# Reading a nanobody interface, mutant by mutant

The target is nucleoid-associated protein CMP61_06125 from a Flavobacteriales bacterium.

Target sequence: MFGDMMGKLQEAQQKMEEVKDKLDAISVVGEAQGVKVVVNGNKVVTAIDIPQMIIDDRDKEQIEDLLLLALNRGLESADKVAQSEGASAMKGMLPNIPGL

Starting nanobody, numbered sequentially along the chain: QVQLVESGGGLVQPGGSLRLSCAASGFTNSIDVMAWFRQAPGKEREGVSWLDLLLDKTTYVDSVKDRFTISRHNANNTVYLQMNMLKPEDTAIYYCAAKVGYSRSLKESAFDYWGQGTQVTVSS

In silico complex, binder last:
């Protein structure tokens, strides 16, 4: 009755779950003046690296500003990776998914 | 197939040097951290050196600091461990390990892939 369409929907669901698992293993780095933030493809921040030289300057506002820049740059890069991986997965299913 | 292959182990006198190599192949995702661990007879396996390939930082256990240097080949996933001023207590099987998926943990359990190990023996 709905078997052919339901099977195609289940394949799409499985593929999206595989993309999520793959994105956990992909990491990008956002950087601002040596401050680095590591973000995975599911937009989880997994590390922050602040150079000792910047800590030694003891400028709280500078540290906060550079962290914000590095974070937002890293999140933007991670989002692009997630969009690219999602798009590639859906193109592999184009003959089986209406509207794609 | 994902594979880590160590080479360069051997027998050396105290004070000598060895250079270990670890070649990584078959990985579809980027390797984020490569590391060297060692296991001496009758002891638990311990971390020796770590190379963070995302942040380009190196870490060493205190007992090898200033004697061992971890580095990488420019164009591929080959990592080296230069071991200088070797001591009898450095005698162990040395293992290469790799982490895919970033975390800051340096513990053995955080590493997904392992080589077969190469023997280093420091003896008169």
């Amino acid at each position: 009755m709905f078997g052919d369409m339901m099977g195609k929907l289940q394949e799409a669901q499985q593929k999206m779950e595989e993309v999520k698992d793959k994105l956990d293993a992909i990491s990008v780095v956002g950087e601002a003046q040596g401050v680095k933030v590591v973000v995975n493809g599911n937009k989880v921040v997994t590390a922050i690296d602040i150079p000792q030289m910047i800590i030694d300057d003891r400028d709280k506002e500078q540290i906060e500003d550079l962290l914000l820049l590095a974070l937002n740059r890293g999140l933007e890069s991670a989002d692009k990776v997630a969009q690219s991986e999602g798009a590639s997965a859906m193109k592999g299913m184009l003959p089986n998914i209406p509207g794609l | 197939q994902v594979q880590l292959v160590e080479s360069g182990g051997g027998l050396v006198q105290p004070g000598g040097s060895l250079r270990l190599s670890c070649a990584a192949s078959g990985f579809t995702n980027s390797i984020d951290v490569m590391a060297w661990f060692r296991q001496a007879p009758g002891k638990e396996r311990e971390g020796v050196s770590w190379l963070d390939l995302l942040l380009d930082k190196t870490t060493y256990v205190d007992s090898v600091k200033d004697r061992f240097t971890i580095s990488r080949h420019n164009a591929n996933n080959t990592v080296y461990l230069q071991m200088n001023m070797l001591k009898p207590e450095d005698t162990a099987i040395y293992y290469c390990a790799a982490k895919v998926g970033y975390s800051r943990s340096l513990k053995e359990s955080a590493f997904d892939y392992w080589g077969q190990g190469t023997q280093v023996t420091v003896s008169s």

Every structure and outcome here comes from a model, and none has been checked by experiment.

## The CDR3 loop

Is any binding penalty expected from G101Y in the binder?

Prediction: none; it is a bonus. G101 only grazes D24 and A25 on the target's helix, whereas tyrosine rests against both. Its ring probably covers surface that glycine, lacking a side chain, leaves open. This mutant becomes the reference, the design to beat.

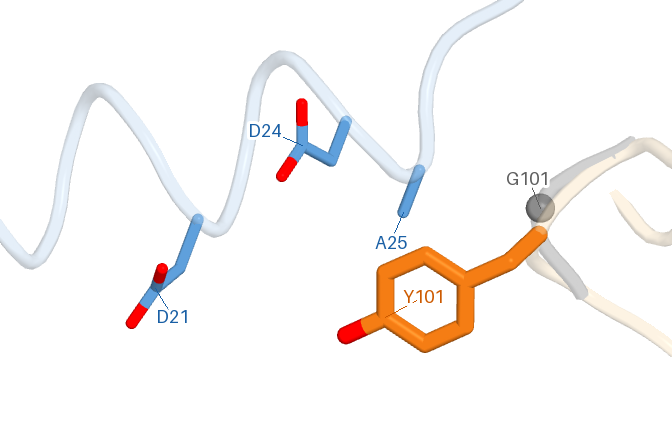
G101Y beside target D21, D24 and A25, with the old side chain gray, the new one orange and target residues blue. Only one of the repeated predictions is pictured each time, with dashes for its possible hydrogen bonds; the text follows the consensus of the predictions, so the two can differ.

Would one anticipate the E108P mutant to bind less well than the reference?

Prediction: no, comparable binding is anticipated. Neither glutamate nor proline keeps in touch with the target, so there seems little to gain or lose. E108 stays.

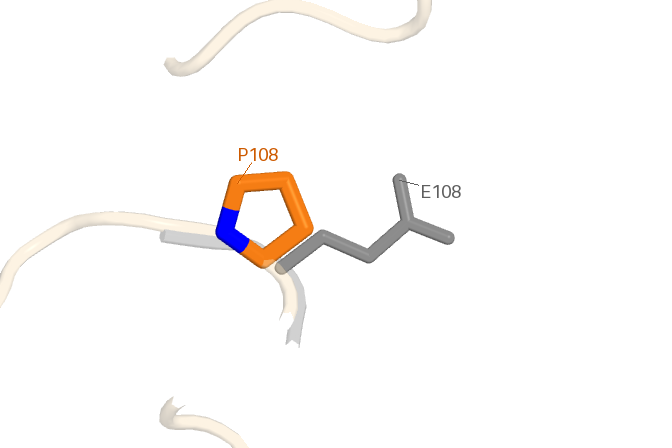
E108P, with no target residue near enough to draw.

Is the Y101G, Y102D mutant predicted to be the better binder?

Prediction: no, far worse. The reference lays Y101 against the helix and Y102 against V38 and A47 on the target's strands; the mutant cannot be placed reliably. The starting design manages with G101, which points to Y102D, plausibly because a charged carboxylate suits that nonpolar patch poorly. Both tyrosines stay.

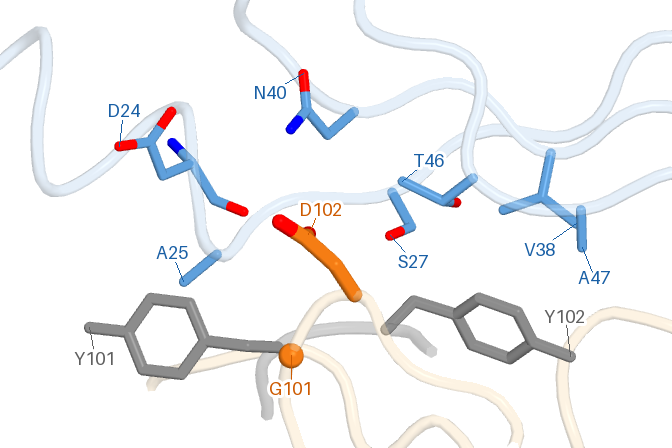
Y102D and Y101G near target D24, A25, V38 and A47.

## CDR1 and the neighbouring loops

Do N29Y, S30G and K107E together carry a predicted binding penalty?

Prediction: no, they bring a gain. Binder N29 touches target A25, while Y29 reaches K22 as well, and binder Y102 picks up target T46. Position 30 loses a faint contact with A25, and 107 has no lasting contact either way. The larger ring is a plausible contributor, but the three mutations share the credit and all enter the reference.

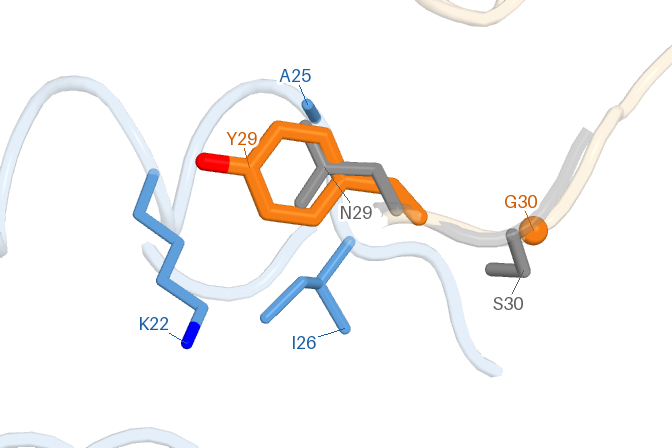
N29Y and S30G beside target K22, A25 and I26.

Should we anticipate weaker binding from D56E with E108P?

Prediction: no, about the same. Binder D56 hardly reaches target K36, and the longer glutamate forms a salt bridge with it; position 108 again stays clear. An exposed ion pair may repay little more than the cost of displacing water. Neither mutation is kept.

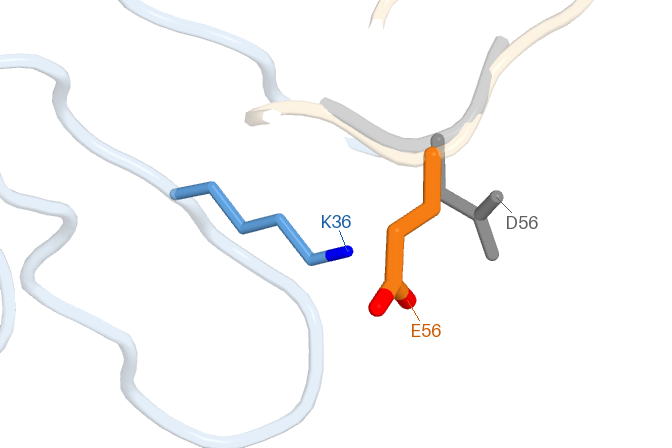
D56E beside target K36.

Does the model make Y29L, D32Y, Y102T the better binder?

Prediction: no, much worse. In the reference, Y29 meets target K22 and A25, D32 brushes S27, and Y102 covers V38, T46 and A47. The mutant has no trustworthy placement. Losing two rings may be the trouble, though new bulk at 32 could also matter. The reference stands.

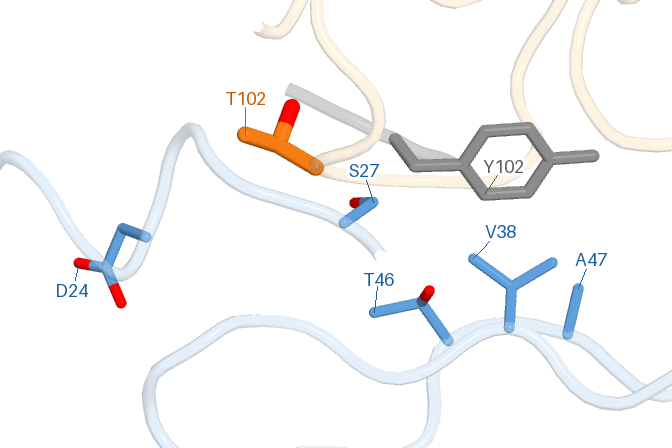
Y102T, laid onto the earlier design's pose, near target V38, T46 and A47.

Any binding penalty in the model from Y29N, G30S and Y101G?

Prediction: yes, a large one. With both tyrosines gone from the target's helix, N29 merely skims K22, A25 and I26, and G101 skims D24 and A25. S30 adds no lasting contact, and binder Y102 loses target T46. Small residues apparently leave the helix poorly covered, so these reversions are dropped.

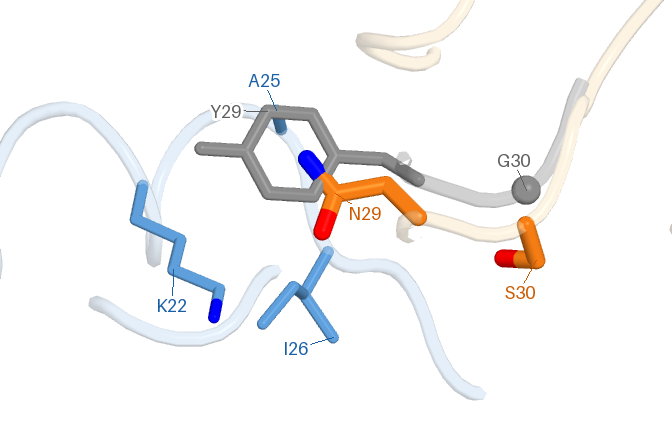
Y29N and G30S beside target K22, A25 and I26.

Would one expect the Y29D, D32N, R104W mutant to bind less well?

Prediction: yes, far less well. The mutations replace Y29 on the target's helix, D32 near target S27, and R104, which hydrogen-bonds to the backbone of target I48. No dependable arrangement emerges. Aspartate may be unwelcome beside an acidic helix, or tryptophan too bulky, but the causes cannot be separated. None is retained.

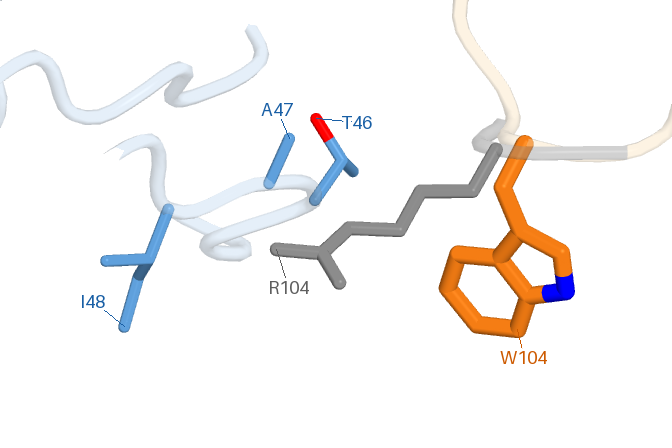
R104W near target T46, A47 and I48.

## Where the loops meet the strands

Is L54G with Y102L predicted to bind better?

Prediction: no, considerably worse. Binder L54 normally leans on target V29, and Y102 on V38, T46 and A47. Shrinking both leaves the binding position uncertain, perhaps because too little nonpolar surface remains against the strands. The reference is unchanged.

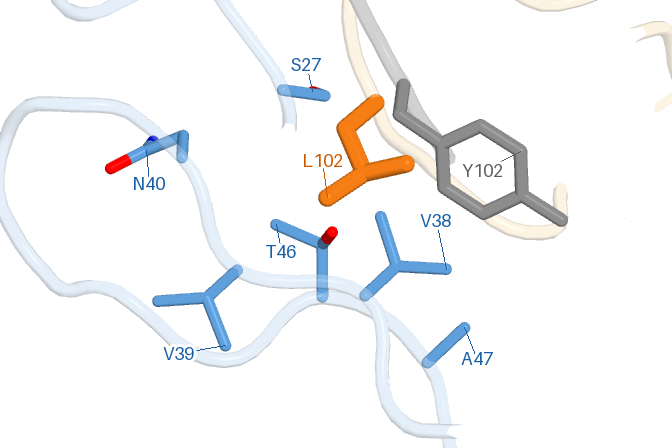
Y102L, laid onto the earlier design's pose, near target V38, T46 and A47.

Is there a predicted cost to binding from D32S with L54I?

Prediction: none; binding improves. Position 32 gives up its slight touch on target S27, and isoleucine at 54 trades target V29 for S27 and V38. Binder Y29 and Y101 both gain hydrogen bonds to target D21, with Y101 also resting against it. Isoleucine's different branching or the lost negative charge may let the binder settle more closely. The pair goes forward as the new reference.

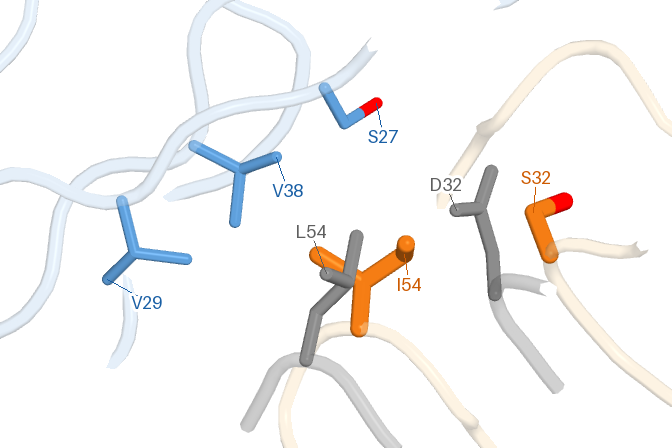
L54I and D32S near target S27, V29 and V38.

Would one anticipate weaker binding from R104M?

Prediction: no, much the same. Methionine keeps arginine's contact with target A47 but loses the hydrogen bond to the I48 backbone. A long, flexible side chain appears sufficient here. R104 remains.

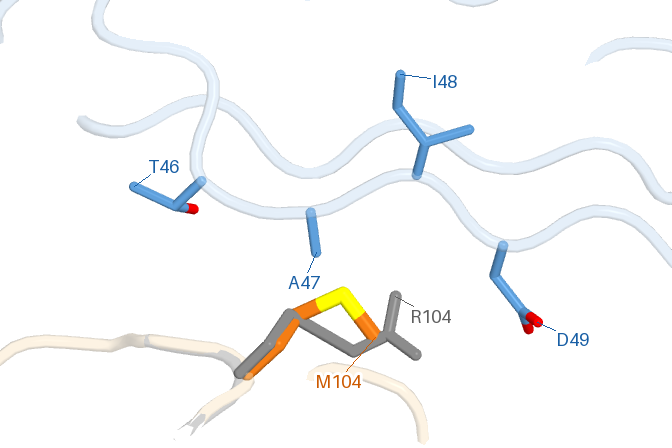
R104M beside target A47 and I48.

Is the I54Y mutant computed to be the better binder?

Prediction: no, far worse. Tyrosine keeps isoleucine's contacts with target S27 and V38, adds V29, and hydrogen-bonds to the S27 backbone. Yet binder Y29 and Y101 lose their hydrogen bonds to target D21, and Y101 no longer lies against it. The ring may nudge the binder out of position, so that a local gain costs more elsewhere. I54 stays.

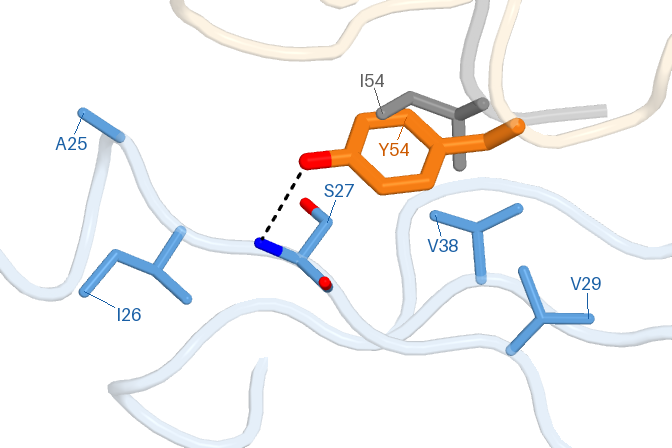
I54Y beside target S27, V29 and V38.

Any predicted binding penalty from I54V with Y102R?

Prediction: yes, a heavy one. Valine preserves the contacts with target S27 and V38. Arginine keeps V38 and gains T46, including a hydrogen bond, but lets go of A47. Both hydrogen bonds to target D21 vanish too. Arginine may be a poor substitute for a flat ring, although valine's share is unknown. Both mutations are discarded.

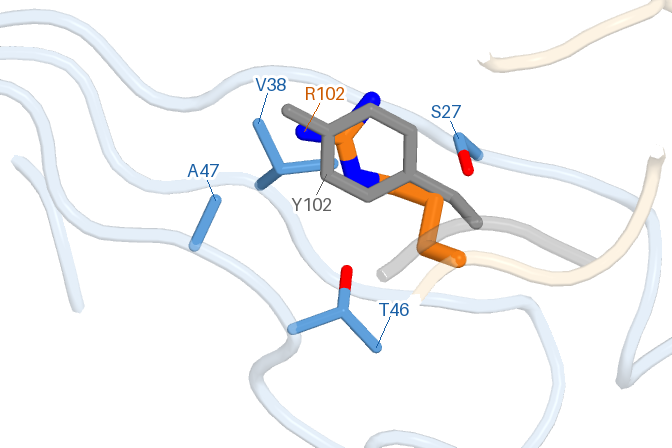
Y102R near target V38, T46 and A47.

Should one expect the L55F mutant to bind less well?

Prediction: yes, much less well. Leucine sits against target K36 and V38, while with phenylalanine the model finds no convincing fit. Both are hydrophobic, so size or shape is the likely problem. L55 is kept.

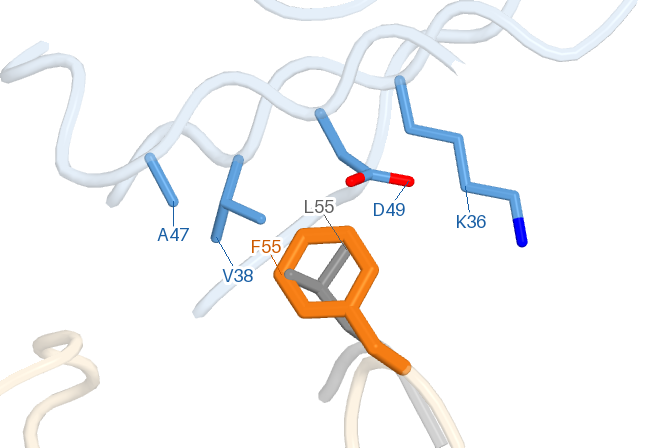
L55F near target K36, V38 and D49.

## The helix and the strand edge

On the present reference, is Y101G predicted to give the better binder?

Prediction: no, a worse one. Y101 covers target D21, D24 and A25 and hydrogen-bonds to D21; glycine only grazes D24 and A25. Binder Y29 also loses its D21 hydrogen bond and its A25 contact, suggesting that Y101 steadies the other tyrosine. Y101 stays.

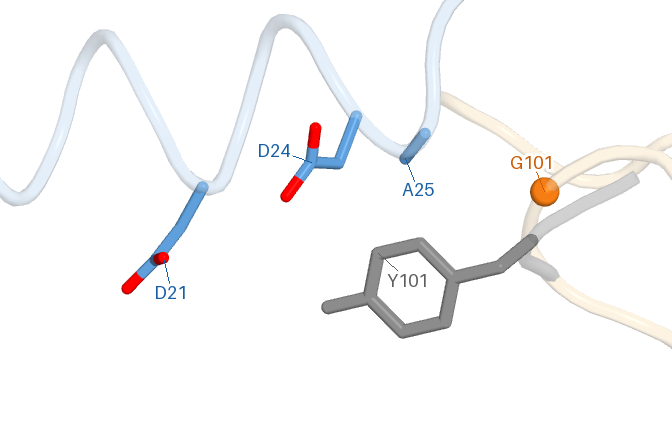
Y101G beside target D21, D24 and A25.

Is a binding penalty expected from Y29N with K57R?

Prediction: yes, a penalty. Y29 touches target D21, K22 and A25 and hydrogen-bonds to D21, but asparagine retains only A25. R57 keeps lysine's salt bridge to target D49 while bringing positive charge close to K36, and binder Y102 loses target A47. Reduced coverage and repulsion could each contribute. Neither mutation is adopted.

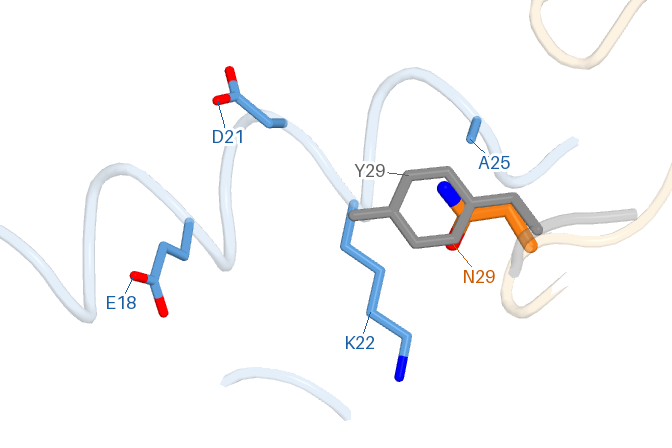
Y29N near target D21, K22 and A25.

## What this target asks of a binder

The best design overall is the reference established by D32S and L54I, which also carries N29Y, S30G, G101Y and K107E. It is predicted to bind far better than the start, with moderate confidence in the modelled interface.

Final sequence: QVQLVESGGGLVQPGGSLRLSCAASGFTYGISVMAWFRQAPGKEREGVSWLDLILDKTTYVDSVKDRFTISRHNANNTVYLQMNMLKPEDTAIYYCAAKVYYSRSLEESAFDYWGQGTQVTVSS

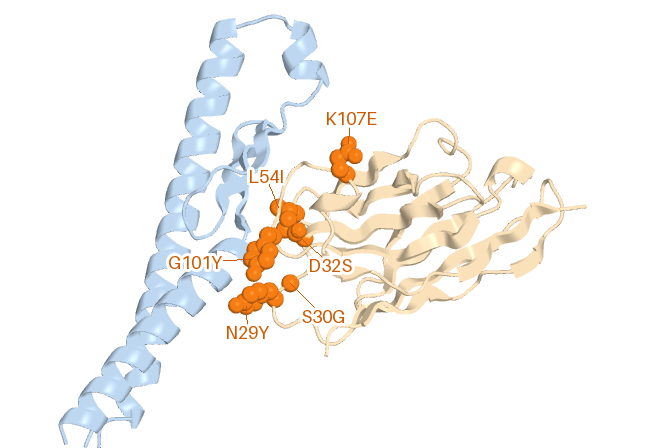
The final complex, with the target pale blue, the binder pale orange and side chains that differ from the start as orange spheres.

On the target's helix, the predictions favor tyrosines at binder positions 29 and 101, whose rings cover the surface around A25 and whose hydroxyls can hydrogen-bond to D21. The evidence is firmest for Y101, which is tested alone. Binder V100 also contacts A25 but is never varied.

On the strands, they favor medium-sized aliphatic residues, I54 and L55, together with the ring of Y102, all gathered around target V38. Every mutant lacking Y102 fares far worse, though each carries other mutations. Binder K57 pairs with target D49, and either arginine or methionine serves at 104 against target A47.

The predictions argue against aromatic bulk at binder 54 and 55, against shrinking the helix-facing tyrosines, and against charge at 102. An added salt bridge from position 56 brings no evident benefit, and a new contact appears worthwhile only if the rest of the interface stays seated.